Notebook: an antibody Fv against a DUF2188 domain protein from Modestobacter

Target, DUF2188 domain-containing protein (the sequence may be one domain of it): MAERHDIHVVPHDHEGWLVRRENQDEPIGNYATQAEAEEAGRTIAKEEKVELFVHSHTGQIRDRSTYGHDPRNIPG
Starting antibody Fv, heavy-chain and light-chain variable domains: VH: EVQLVESGGGLVKPGGSLKLSCTASGFTFSLELMSWVRQTPEKRLEWVAFINGTGDDIYYPDTVKGRFTISRDNAENTLYLQMSSLKSEDTAIYYCARQYFSSFKYWGLGTTLTVSS VL: DIQMTQSPSSLSASLGGRVTITCKASQDVKLNLAWYQHKPGKGPRLLIHYISRLQPGIPSRFSGSGSGRDYSFSISNLEPEDVATYYCLQNEDLFSFGAGTKLELK

Computed backbone of the complex, before any changes:
């Protein structure tokens, strides 16, 4: 696959959080807190050298951490 | 394959009520943020309701607040929109939309509501 | 509420040409800007999210750019299949769409 696979931390309910890979429908993991999901997502994003996006409870991008080196990406 | 199928549209008089349904398949429905979005006869797209996976976060724009109620039945993989006190301005094609991160990526084909005397 | 002012409301252009559509937001929408294509009888199709990130399967002749309150969407090498209505969406504060741009071929 040539497509970018950035990692996202997204809500599914008020206290449940998913780690998802962009362009992949199945979640990587389901966590009881945002902090746990973010830690898991960060580990994957660092290993795969992609970006980590953290979303609000309604899905807005709230935070962006860049672990890739491609200058064509949107600056974080 | 993600599929969303809306139903329940029809012709209603002003002041009337109607309930729309959207059946979902091809994904774990209870994990996903869902919305209703409508297209008016003037070809405007308007978001009208949001619900999170369990239904404990729900939002509406002021234009429909107090008249529309979004709900979901995760056991039946079904999203609902209960509409009451309908106005001619509510005439539209209503889409069920699944949020993909921050954007609506998956949509049904829509169901049409006409509010007319 | 964030309002999106989309221009122009309609466009007429030739096959193989290039068009640009703009959206101006009433507030900074940061990365939370997407572009949709809508054809009659179908649900809207997400083309671009996060300002400039193409969805899988969307041709590279579609592009998006912008920052702050000012955003642009362009189609190059226009094809007959591009006849549609195009919308921007902000999702920084819930959701609001631009009024749409109807693209027609000359």
């Amino acid at each position: 696959m040539a497509e970018r696979h950035d990692i996202h931390v997204v809500p599914h309910d008020h206290e449940g959080w998913l780690v998802r890979r962009e362009n992949q429908d199945e979640p990587i993991g389901n966590y009881a807190t945002q902090a746990e999901a973010e830690e898991a997502g960060r580990t994957i994003a660092k290993e795969e050298k992609v970006e980590l996006f953290v979303h609000s409870h309604t899905g807005q991008i709230r935070d962006r951490s860049t672990y890739g080196h491609d200058p064509r990406n949107i600056p974080g | 394959e993600v599929q969303l199928v809306e139903s329940g549209g029809g012709l209603v008089k002003p002041g009337g009520s109607l309930k729309l349904s959207c059946t979902a398949s091809g994904f774990t429905f209870s994990l996903e943020l869902m919305s209703w979005v409508r297209q008016t006869p003037e070809k405007r797209l308007e978001w009208v309701a949001f619900i999170n996976g369990t239904g404990d976060d729900i939002y509406y724009p002021d234009t429909v607040k107090g008249r529309f109620t979004i709900s979901r039945d995760n056991a039946e993989n079904t999203l609902y929109l209960q509409m009451s006190s309908l106005k001619s301005e509510d005439t539209a094609i209503y889409y069920c939309a699944r949020q993909y991160f921050s954007s609506f990526k998956y949509w049904g084909l829509g169901t049409t509501l006409t509010v007319s005397s | 509420d964030i309002q999106m002012t989309q221009s122009p409301s309609s466009l007429s252009a030739s096959l193989g040409g290039r068009v640009t559509i703009t959206c101006k937001a009433s507030q900074d929408v940061k990365l939370n800007l997407a572009w949709y294509q809508h054809k009659p009888g179908k649900g809207p199709r997400l083309l671009i999210h996060y300002i400039s990130r193409l969805q899988p399967g969307i041709p590279s002749r579609f592009s998006g750019s912008g920052s702050g309150r000012d955003y642009s969407f362009s189609i190059s090498n226009l094809e007959p299949e591009d006849v549609a209505t195009y919308y921007c969406l902000q999702n920084e504060d819930l959701f609001s769409f631009g009024a749409g741009t109807k693209l027609e071929l000359k």

Residues are numbered sequentially along each chain, so antibody positions may differ from the usual schemes. The binding effects described here are computed, not measured: predicted by scoring interfaces that are themselves models. Whether any of these antibodies binds in reality is unknown.

The modelled site combines strands and loops. The heavy chain covers target residues Pro11 to His14, Leu18, Arg20 and Thr58. Heavy-chain Leu31 and Leu33 supply greasy contacts around target His12, heavy-chain Glu32 forms a salt bridge with target Arg20, and heavy-chain Phe101 lies against target His8, Val10, Arg20 and Glu22. The light chain sits nearer target Ile61, with light-chain Arg53 reaching the acidic target residues Asp6, Glu22 and Glu51. The site is therefore mixed: small hydrophobic patches among many charged and polar groups. The starting design is the first incumbent, and each mutant is compared with the incumbent of its moment.

The first mutant carries the heavy-chain mutation Phe50Asn, in CDR-H2. Phe50 packs against target Thr58 in the incumbent. Predicted affinity decreases, and the starting design remains the incumbent. Asn50 makes no lasting contact with the target, and light-chain Leu94 also loses its packing on Thr58. The likely reason is that a small polar side chain cannot replace the hydrophobic surface of Phe.

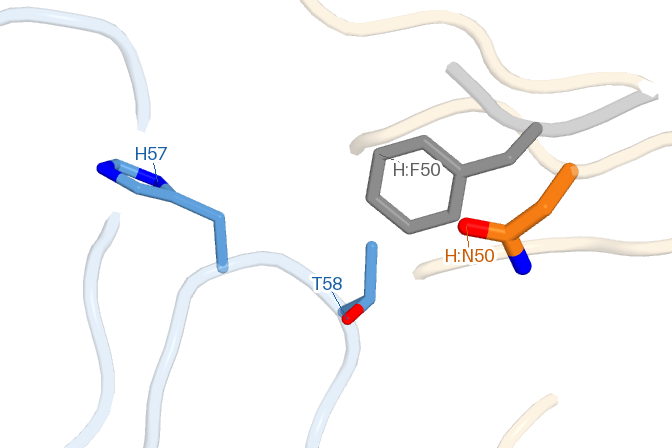
Close-up of heavy-chain Phe50Asn near target His57 and Thr58, with the old side chain in gray, the new one in orange and the target's residues in blue. In every panel, a dashed line is a polar contact in that particular model; the discussion ignores those that don't recur across predictions.

The next mutant combines two heavy-chain mutations, Leu33Val in CDR-H1 and Asn52Phe in CDR-H2. Leu33 packs on target Pro11 and His12, while Asn52 lies against target Asp13. Together they are predicted to be harmless, with no clear gain, so the incumbent is unchanged. Val33 only grazes Pro11, whereas Phe52 spreads over Pro11, His12, Asp13 and Thr58. At the same time, heavy-chain Phe50 loses its contact with Thr58 and heavy-chain Asp56 its contacts with His14. The new aromatic contacts may simply offset the losses, but the pair cannot show what either mutation does alone.

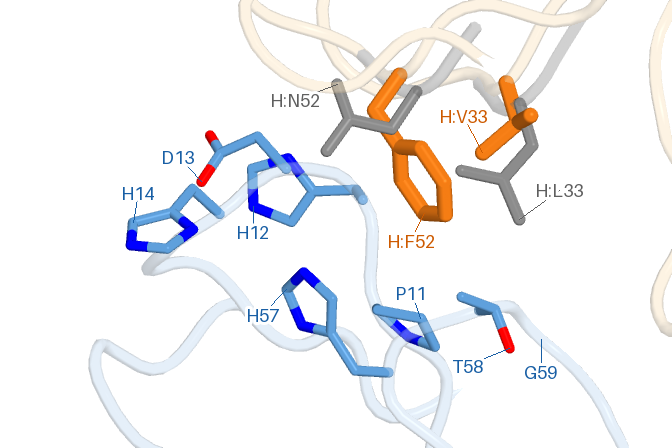
Close-up of heavy-chain Asn52Phe and Leu33Val, with target Pro11, His12, Asp13, His14, His57, Thr58 and Gly59.

In the light chain, the mutation Lys30Trp changes a CDR-L1 residue that has no steady contact with the target. This mutant is expected to help, and it becomes the new incumbent. Trp30 now packs on target Ile61, Arg62, Asp63 and Arg64. A plausible reason is that a large aromatic side chain gains contact area here, while removing the positive charge of Lys also suits a stretch containing two Arg residues.

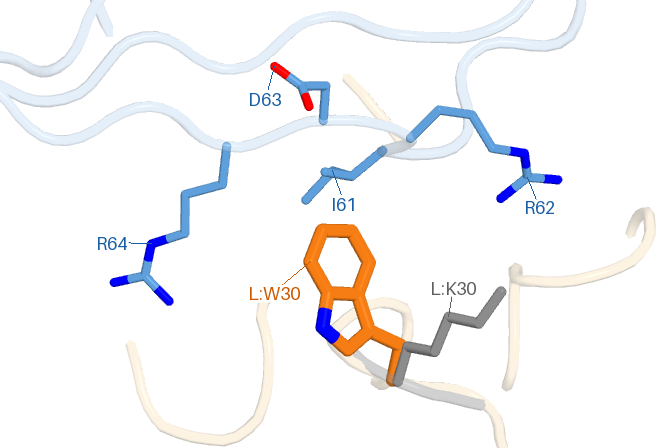
Close-up of light-chain Lys30Trp, with target Ile61, Arg62, Asp63 and Arg64.

With Trp30 in place, the following mutant joins two heavy-chain mutations, Asp57Gln in CDR-H2 and Arg98His in CDR-H3. Asp57 hydrogen-bonds to target His14. Arg98 has a salt bridge with target Asp25 but also lies close to target Arg20, a like charge. The combination is expected to hurt, and the Trp30 design stays the incumbent. Gln57 keeps a hydrogen bond to His14 and packs on it as well, but His98 has no steady contact. Elsewhere, heavy-chain Leu31 leaves His12 and Leu18, and the backbone hydrogen bond between heavy-chain Gly53 and His12 disappears. Those wider losses may account for the drop; the share of each mutation is unresolved.

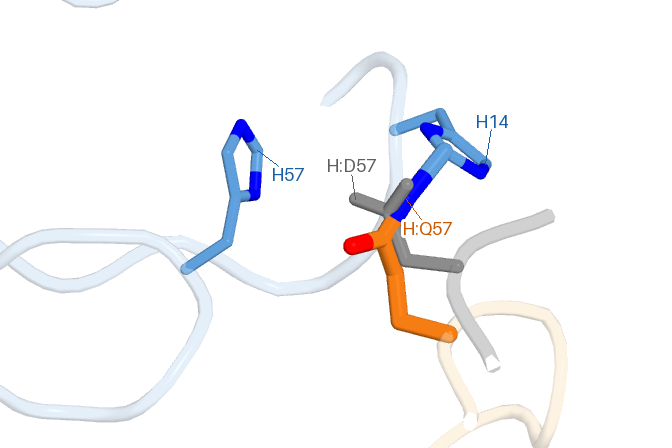
Close-up of heavy-chain Asp57Gln, with target His14 and His57.

One residue earlier in CDR-H2, the heavy-chain mutation Asp56Ser replaces an acid that hydrogen-bonds to the backbone of target His14 and packs on that residue, but sits close to the like charge of target Asp13. Predicted affinity increases, and this mutant takes over as the incumbent. Ser56 keeps the hydrogen bond to the His14 backbone and adds one to Asp13, to which heavy-chain Thr54 now hydrogen-bonds too. The probable benefit is the removal of repulsion between two acids, with a small polar group left to bond in their place.

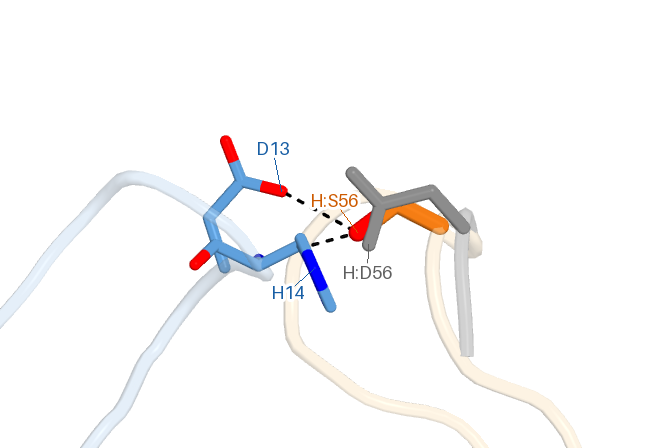
Close-up of heavy-chain Asp56Ser, with target Asp13 and His14.

At the far end of CDR-H3, the heavy-chain mutation Tyr106Phe removes a single hydroxyl. Tyr106 makes only slight contact with target Asp25. The mutant is predicted to be harmless and ranks level with the incumbent, which is kept. Phe106 has no steady contact with the target, and light-chain Leu31 loses its packing on target Arg64. Since Tyr106 contributed so little contact to begin with, a small effect is unsurprising.

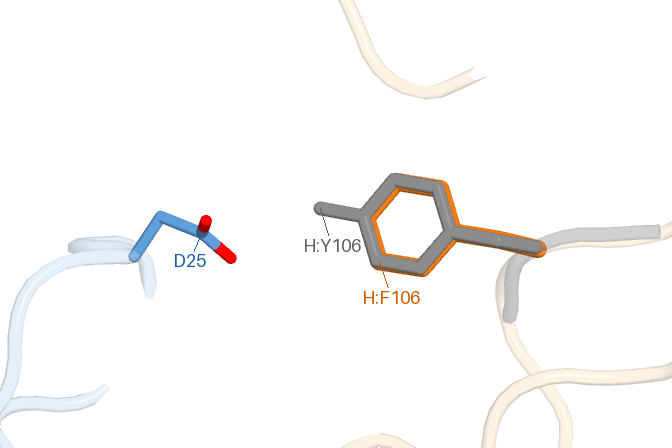
Close-up of heavy-chain Tyr106Phe, with target Asp25.

Two light-chain mutations come together in the next mutant: Asn32Trp in CDR-L1 and His49Lys in the framework. Asn32 hydrogen-bonds to the backbone of target Ile61, and His49 hydrogen-bonds to target Glu22. The pair is predicted to be severely harmful, and the incumbent stands. The model cannot place either Trp32 or Lys49 reliably against the target, so no dependable contacts can be listed. Trp is much bulkier than Asn and may not fit where Asn32 sat, but that is only an inference, and the damage cannot be divided between the two mutations.

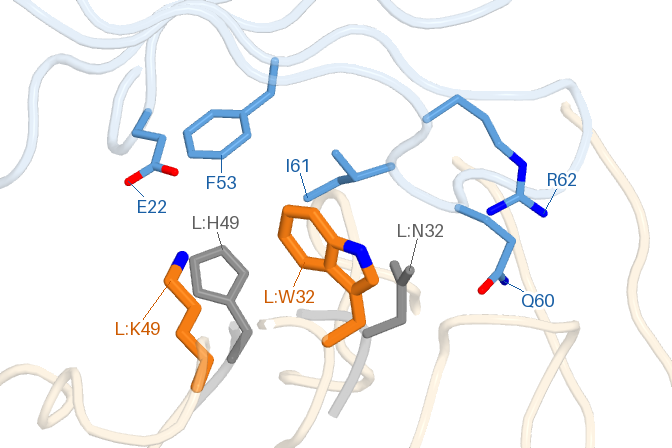
Close-up of light-chain Asn32Trp and His49Lys, with target Glu22, Phe53, Gln60, Ile61 and Arg62.

The heavy-chain mutation Gly53Ala adds one methyl group in CDR-H2. Gly53 pairs with target His12 through a hydrogen bond between the two backbones. This mutant is expected to hurt, and the incumbent keeps its place. Ala53 touches His12 with its side chain, but the backbone hydrogen bond is gone. Heavy-chain Leu31 also loses His12 and Leu18, and heavy-chain Glu32 comes near the like charge of target Asp25. Even a methyl group may be too much at so close a backbone contact.

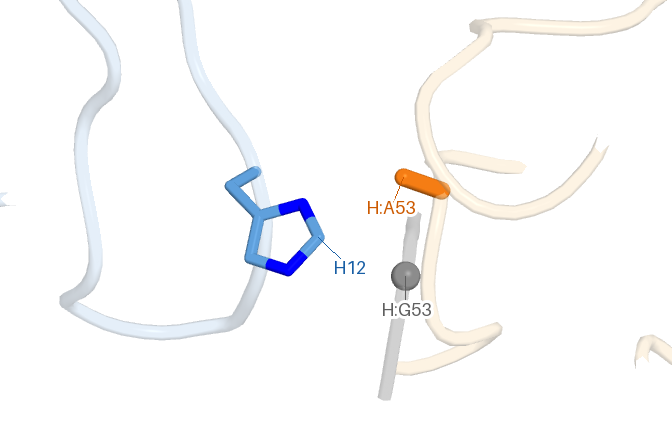
Close-up of heavy-chain Gly53Ala, with target His12.

Next comes a mutation in each chain: heavy-chain Tyr59Leu in CDR-H2 and light-chain Tyr50Ser in CDR-L2. Heavy-chain Tyr59 packs on target Thr58, and light-chain Tyr50 on target His8 and Ile61. Together they are predicted to be helpful, and the double mutant becomes the incumbent. Leu59 still packs on Thr58, while Ser50 merely brushes Ile61. Around them, heavy-chain Phe101 gains target His55, light-chain Leu31 gains target Phe53, and light-chain Asn32 packs on Ile61. Against that, light-chain His49 loses its hydrogen bond to Glu22, and light-chain Leu94 its packing on Thr58. The contacts give no clean explanation for the gain, nor do they say which mutation brings it.

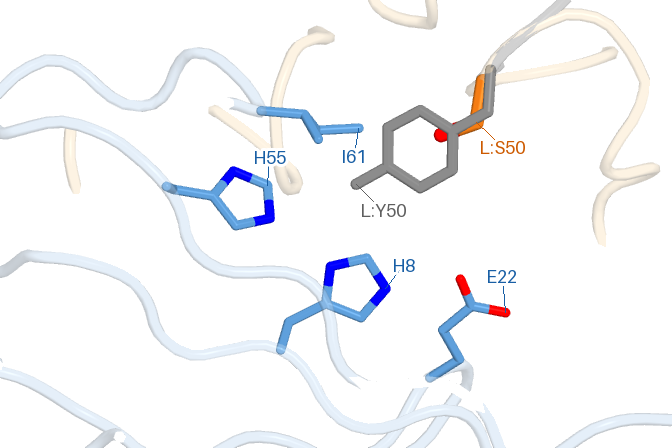
Close-up of light-chain Tyr50Ser, with target His8, Glu22, His55 and Ile61.

On this background, a mutant pairs heavy-chain Ser30Asn in CDR-H1 with heavy-chain Arg98Met in CDR-H3. Ser30 has a slight contact with target His12; Arg98 holds its salt bridge with Asp25 and its uneasy proximity to Arg20. Predicted affinity is essentially unchanged, so the incumbent is retained. Asn30 touches His12 as lightly as Ser30 did, and Met98 has no steady contact. Losing an attraction and a repulsion together may leave little net effect at position 98, though the partner mutation prevents a firm reading.

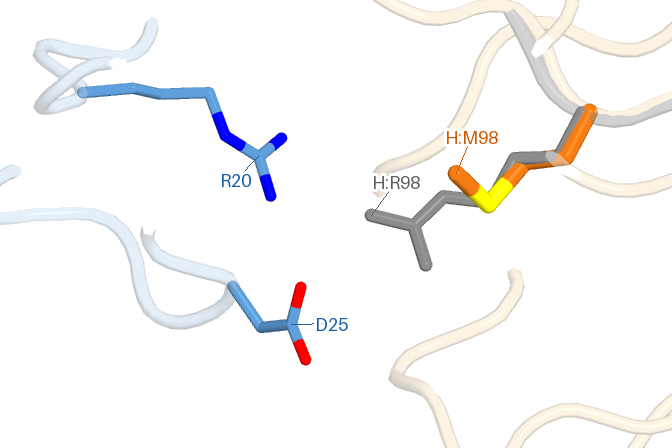
Close-up of heavy-chain Arg98Met, with target Arg20 and Asp25.

In the middle of CDR-H3, the heavy-chain mutation Tyr100His replaces a residue that hydrogen-bonds both to the backbone of target Asn23 and to its side chain. The mutant is expected neither to help nor to hurt noticeably, and the incumbent holds. His100 only skims Asn23, Gln24 and Asp25. Light-chain His49 regains a hydrogen bond to Glu22, and light-chain Asn91 gains one to target Gln60. These may compensate for the lost bonds.

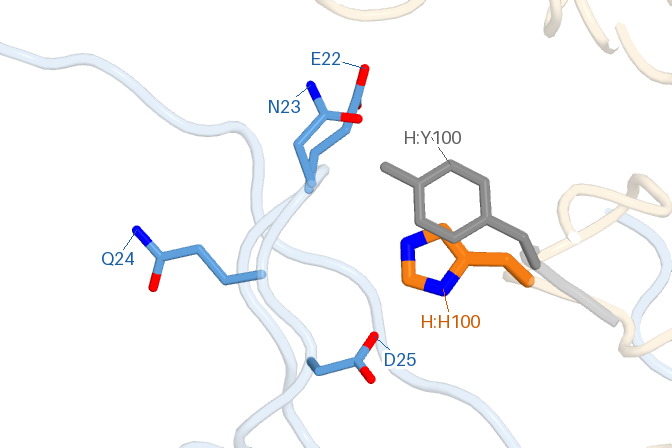
Close-up of heavy-chain Tyr100His, with target Glu22, Asn23, Gln24 and Asp25.

The same heavy-chain position takes Met in another mutant, Tyr100Met, combined with the light-chain mutation Tyr50Thr as counted from the starting design, or Ser50Thr from the incumbent. Tyr100 has the Asn23 hydrogen bonds just described, and Ser50 only brushes Ile61. The double mutant is predicted to be harmless but no improvement; the incumbent does not change. Met100 grazes Arg20 and Asp25 without bonding to Asn23, and Thr50 touches Ile61 as faintly as Ser50 did. Ser and Thr are both small and polar, so a muted effect at position 50 is plausible.

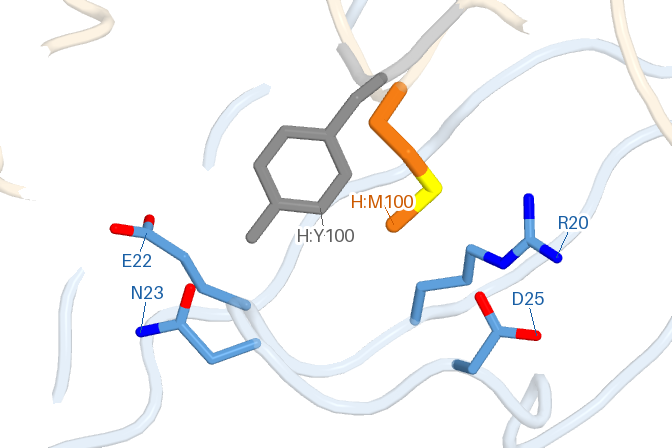
Close-up of heavy-chain Tyr100Met, with target Arg20, Glu22, Asn23 and Asp25.

The heavy-chain mutation Tyr100Ala cuts the same side chain back to a methyl group, giving up both hydrogen bonds to Asn23. Predicted affinity barely moves, and the incumbent remains. Ala100 has no steady contact with the target, while light-chain His49 and Asn91 pick up the hydrogen bonds to Glu22 and Gln60 seen with His100. Taken with the other two substitutions, this suggests that the Tyr100 bonds add little to the predicted binding.

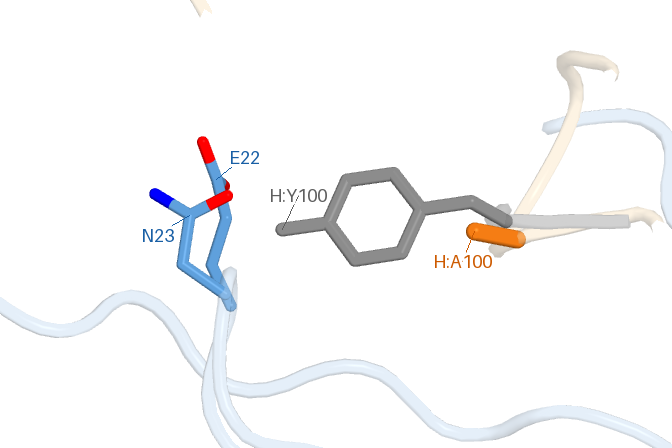
Close-up of heavy-chain Tyr100Ala, with target Glu22 and Asn23.

In CDR-L3, the light-chain mutation Leu94Asp exchanges a greasy side chain for an acid. Leu94 packed on Thr58 in the starting design, but in the incumbent it has only a faint contact with Gln60. The mutant is predicted to be harmless, on a par with the incumbent, which stays. Asp94 has the same faint contact with Gln60. With so little touching the target, even a large change in polarity may matter little here.

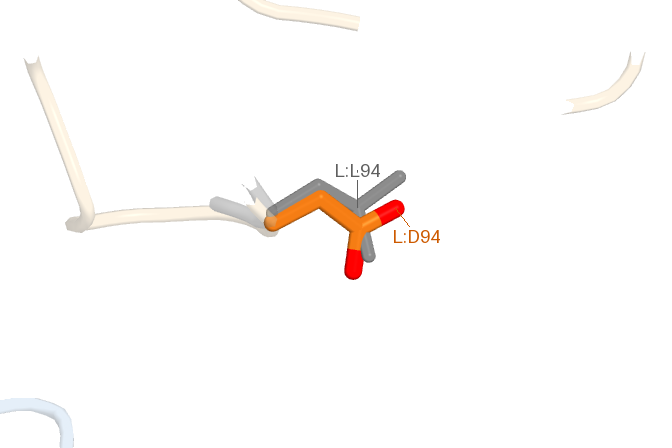
Close-up of light-chain Leu94Asp, where no target residue is close enough to be drawn.

Back in CDR-H2, the heavy-chain mutation Thr54Phe replaces a residue that both hydrogen-bonds to target Asp13 and packs on it. No meaningful change in affinity is predicted, and the incumbent is not replaced. Phe54 still packs on Asp13 but lacks the hydrogen bond, while heavy-chain Leu33 gains packing on His12. The extra hydrophobic contact may roughly pay for the lost polar one.

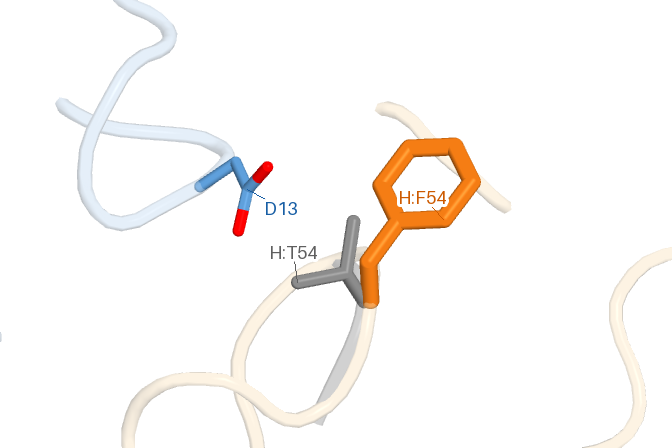
Close-up of heavy-chain Thr54Phe, with target Asp13.

The best design overall is therefore the incumbent with four mutations: light-chain Lys30Trp and Tyr50Ser, and heavy-chain Asp56Ser and Tyr59Leu. It is predicted to bind far more strongly than the starting design, and its modelled interface is a confident one.

Final antibody Fv, heavy-chain and light-chain variable domains: VH: EVQLVESGGGLVKPGGSLKLSCTASGFTFSLELMSWVRQTPEKRLEWVAFINGTGSDILYPDTVKGRFTISRDNAENTLYLQMSSLKSEDTAIYYCARQYFSSFKYWGLGTTLTVSS VL: DIQMTQSPSSLSASLGGRVTITCKASQDVWLNLAWYQHKPGKGPRLLIHSISRLQPGIPSRFSGSGSGRDYSFSISNLEPEDVATYYCLQNEDLFSFGAGTKLELK

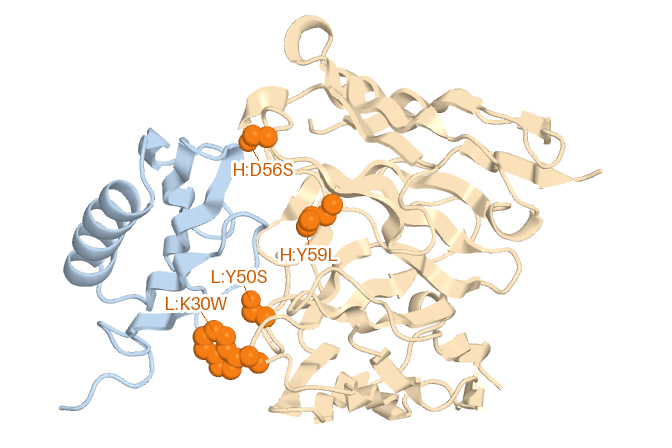
The whole final complex, with the target in pale blue, the binder in pale orange and the side chains that differ from the start as orange spheres.

For this target, the predictions favor a large aromatic residue at light-chain position 30, where Trp covers Ile61 to Arg64. At heavy-chain position 56 they favor a small, uncharged polar residue such as Ser, because an acid there faces Asp13. Heavy-chain position 50 appears to need hydrophobic bulk against Thr58, since Asn is predicted to weaken binding, and heavy-chain position 53 is best left as Gly, close to the His12 backbone.

Other lessons are less certain. Leu at heavy-chain position 59 and Ser at light-chain position 50 are favored as a pair, but neither has been isolated. Light-chain Asn32 and His49 are safer kept, because replacing them with Trp and Lys together is predicted to be very damaging. Heavy-chain Asp57 and Arg98 should not be changed to Gln and His together, though Met at position 98, alongside Asn30, is tolerated. Heavy-chain positions 54, 100 and 106 and light-chain position 94 tolerate the changes tried, so they offer room for variation rather than obvious gains. Heavy-chain Glu32, paired with Arg20, and light-chain Arg53, paired with Asp6, Glu22 and Glu51, look like sensible charge matches, but no mutation tests them.

The broad advice is to match charge to the local surface, avoid placing acids beside Asp13, and avoid adding bulk where the backbones meet. A new contact is not enough by itself: the hydrogen bond from light-chain His49 to Glu22 returns in several mutants without any predicted gain.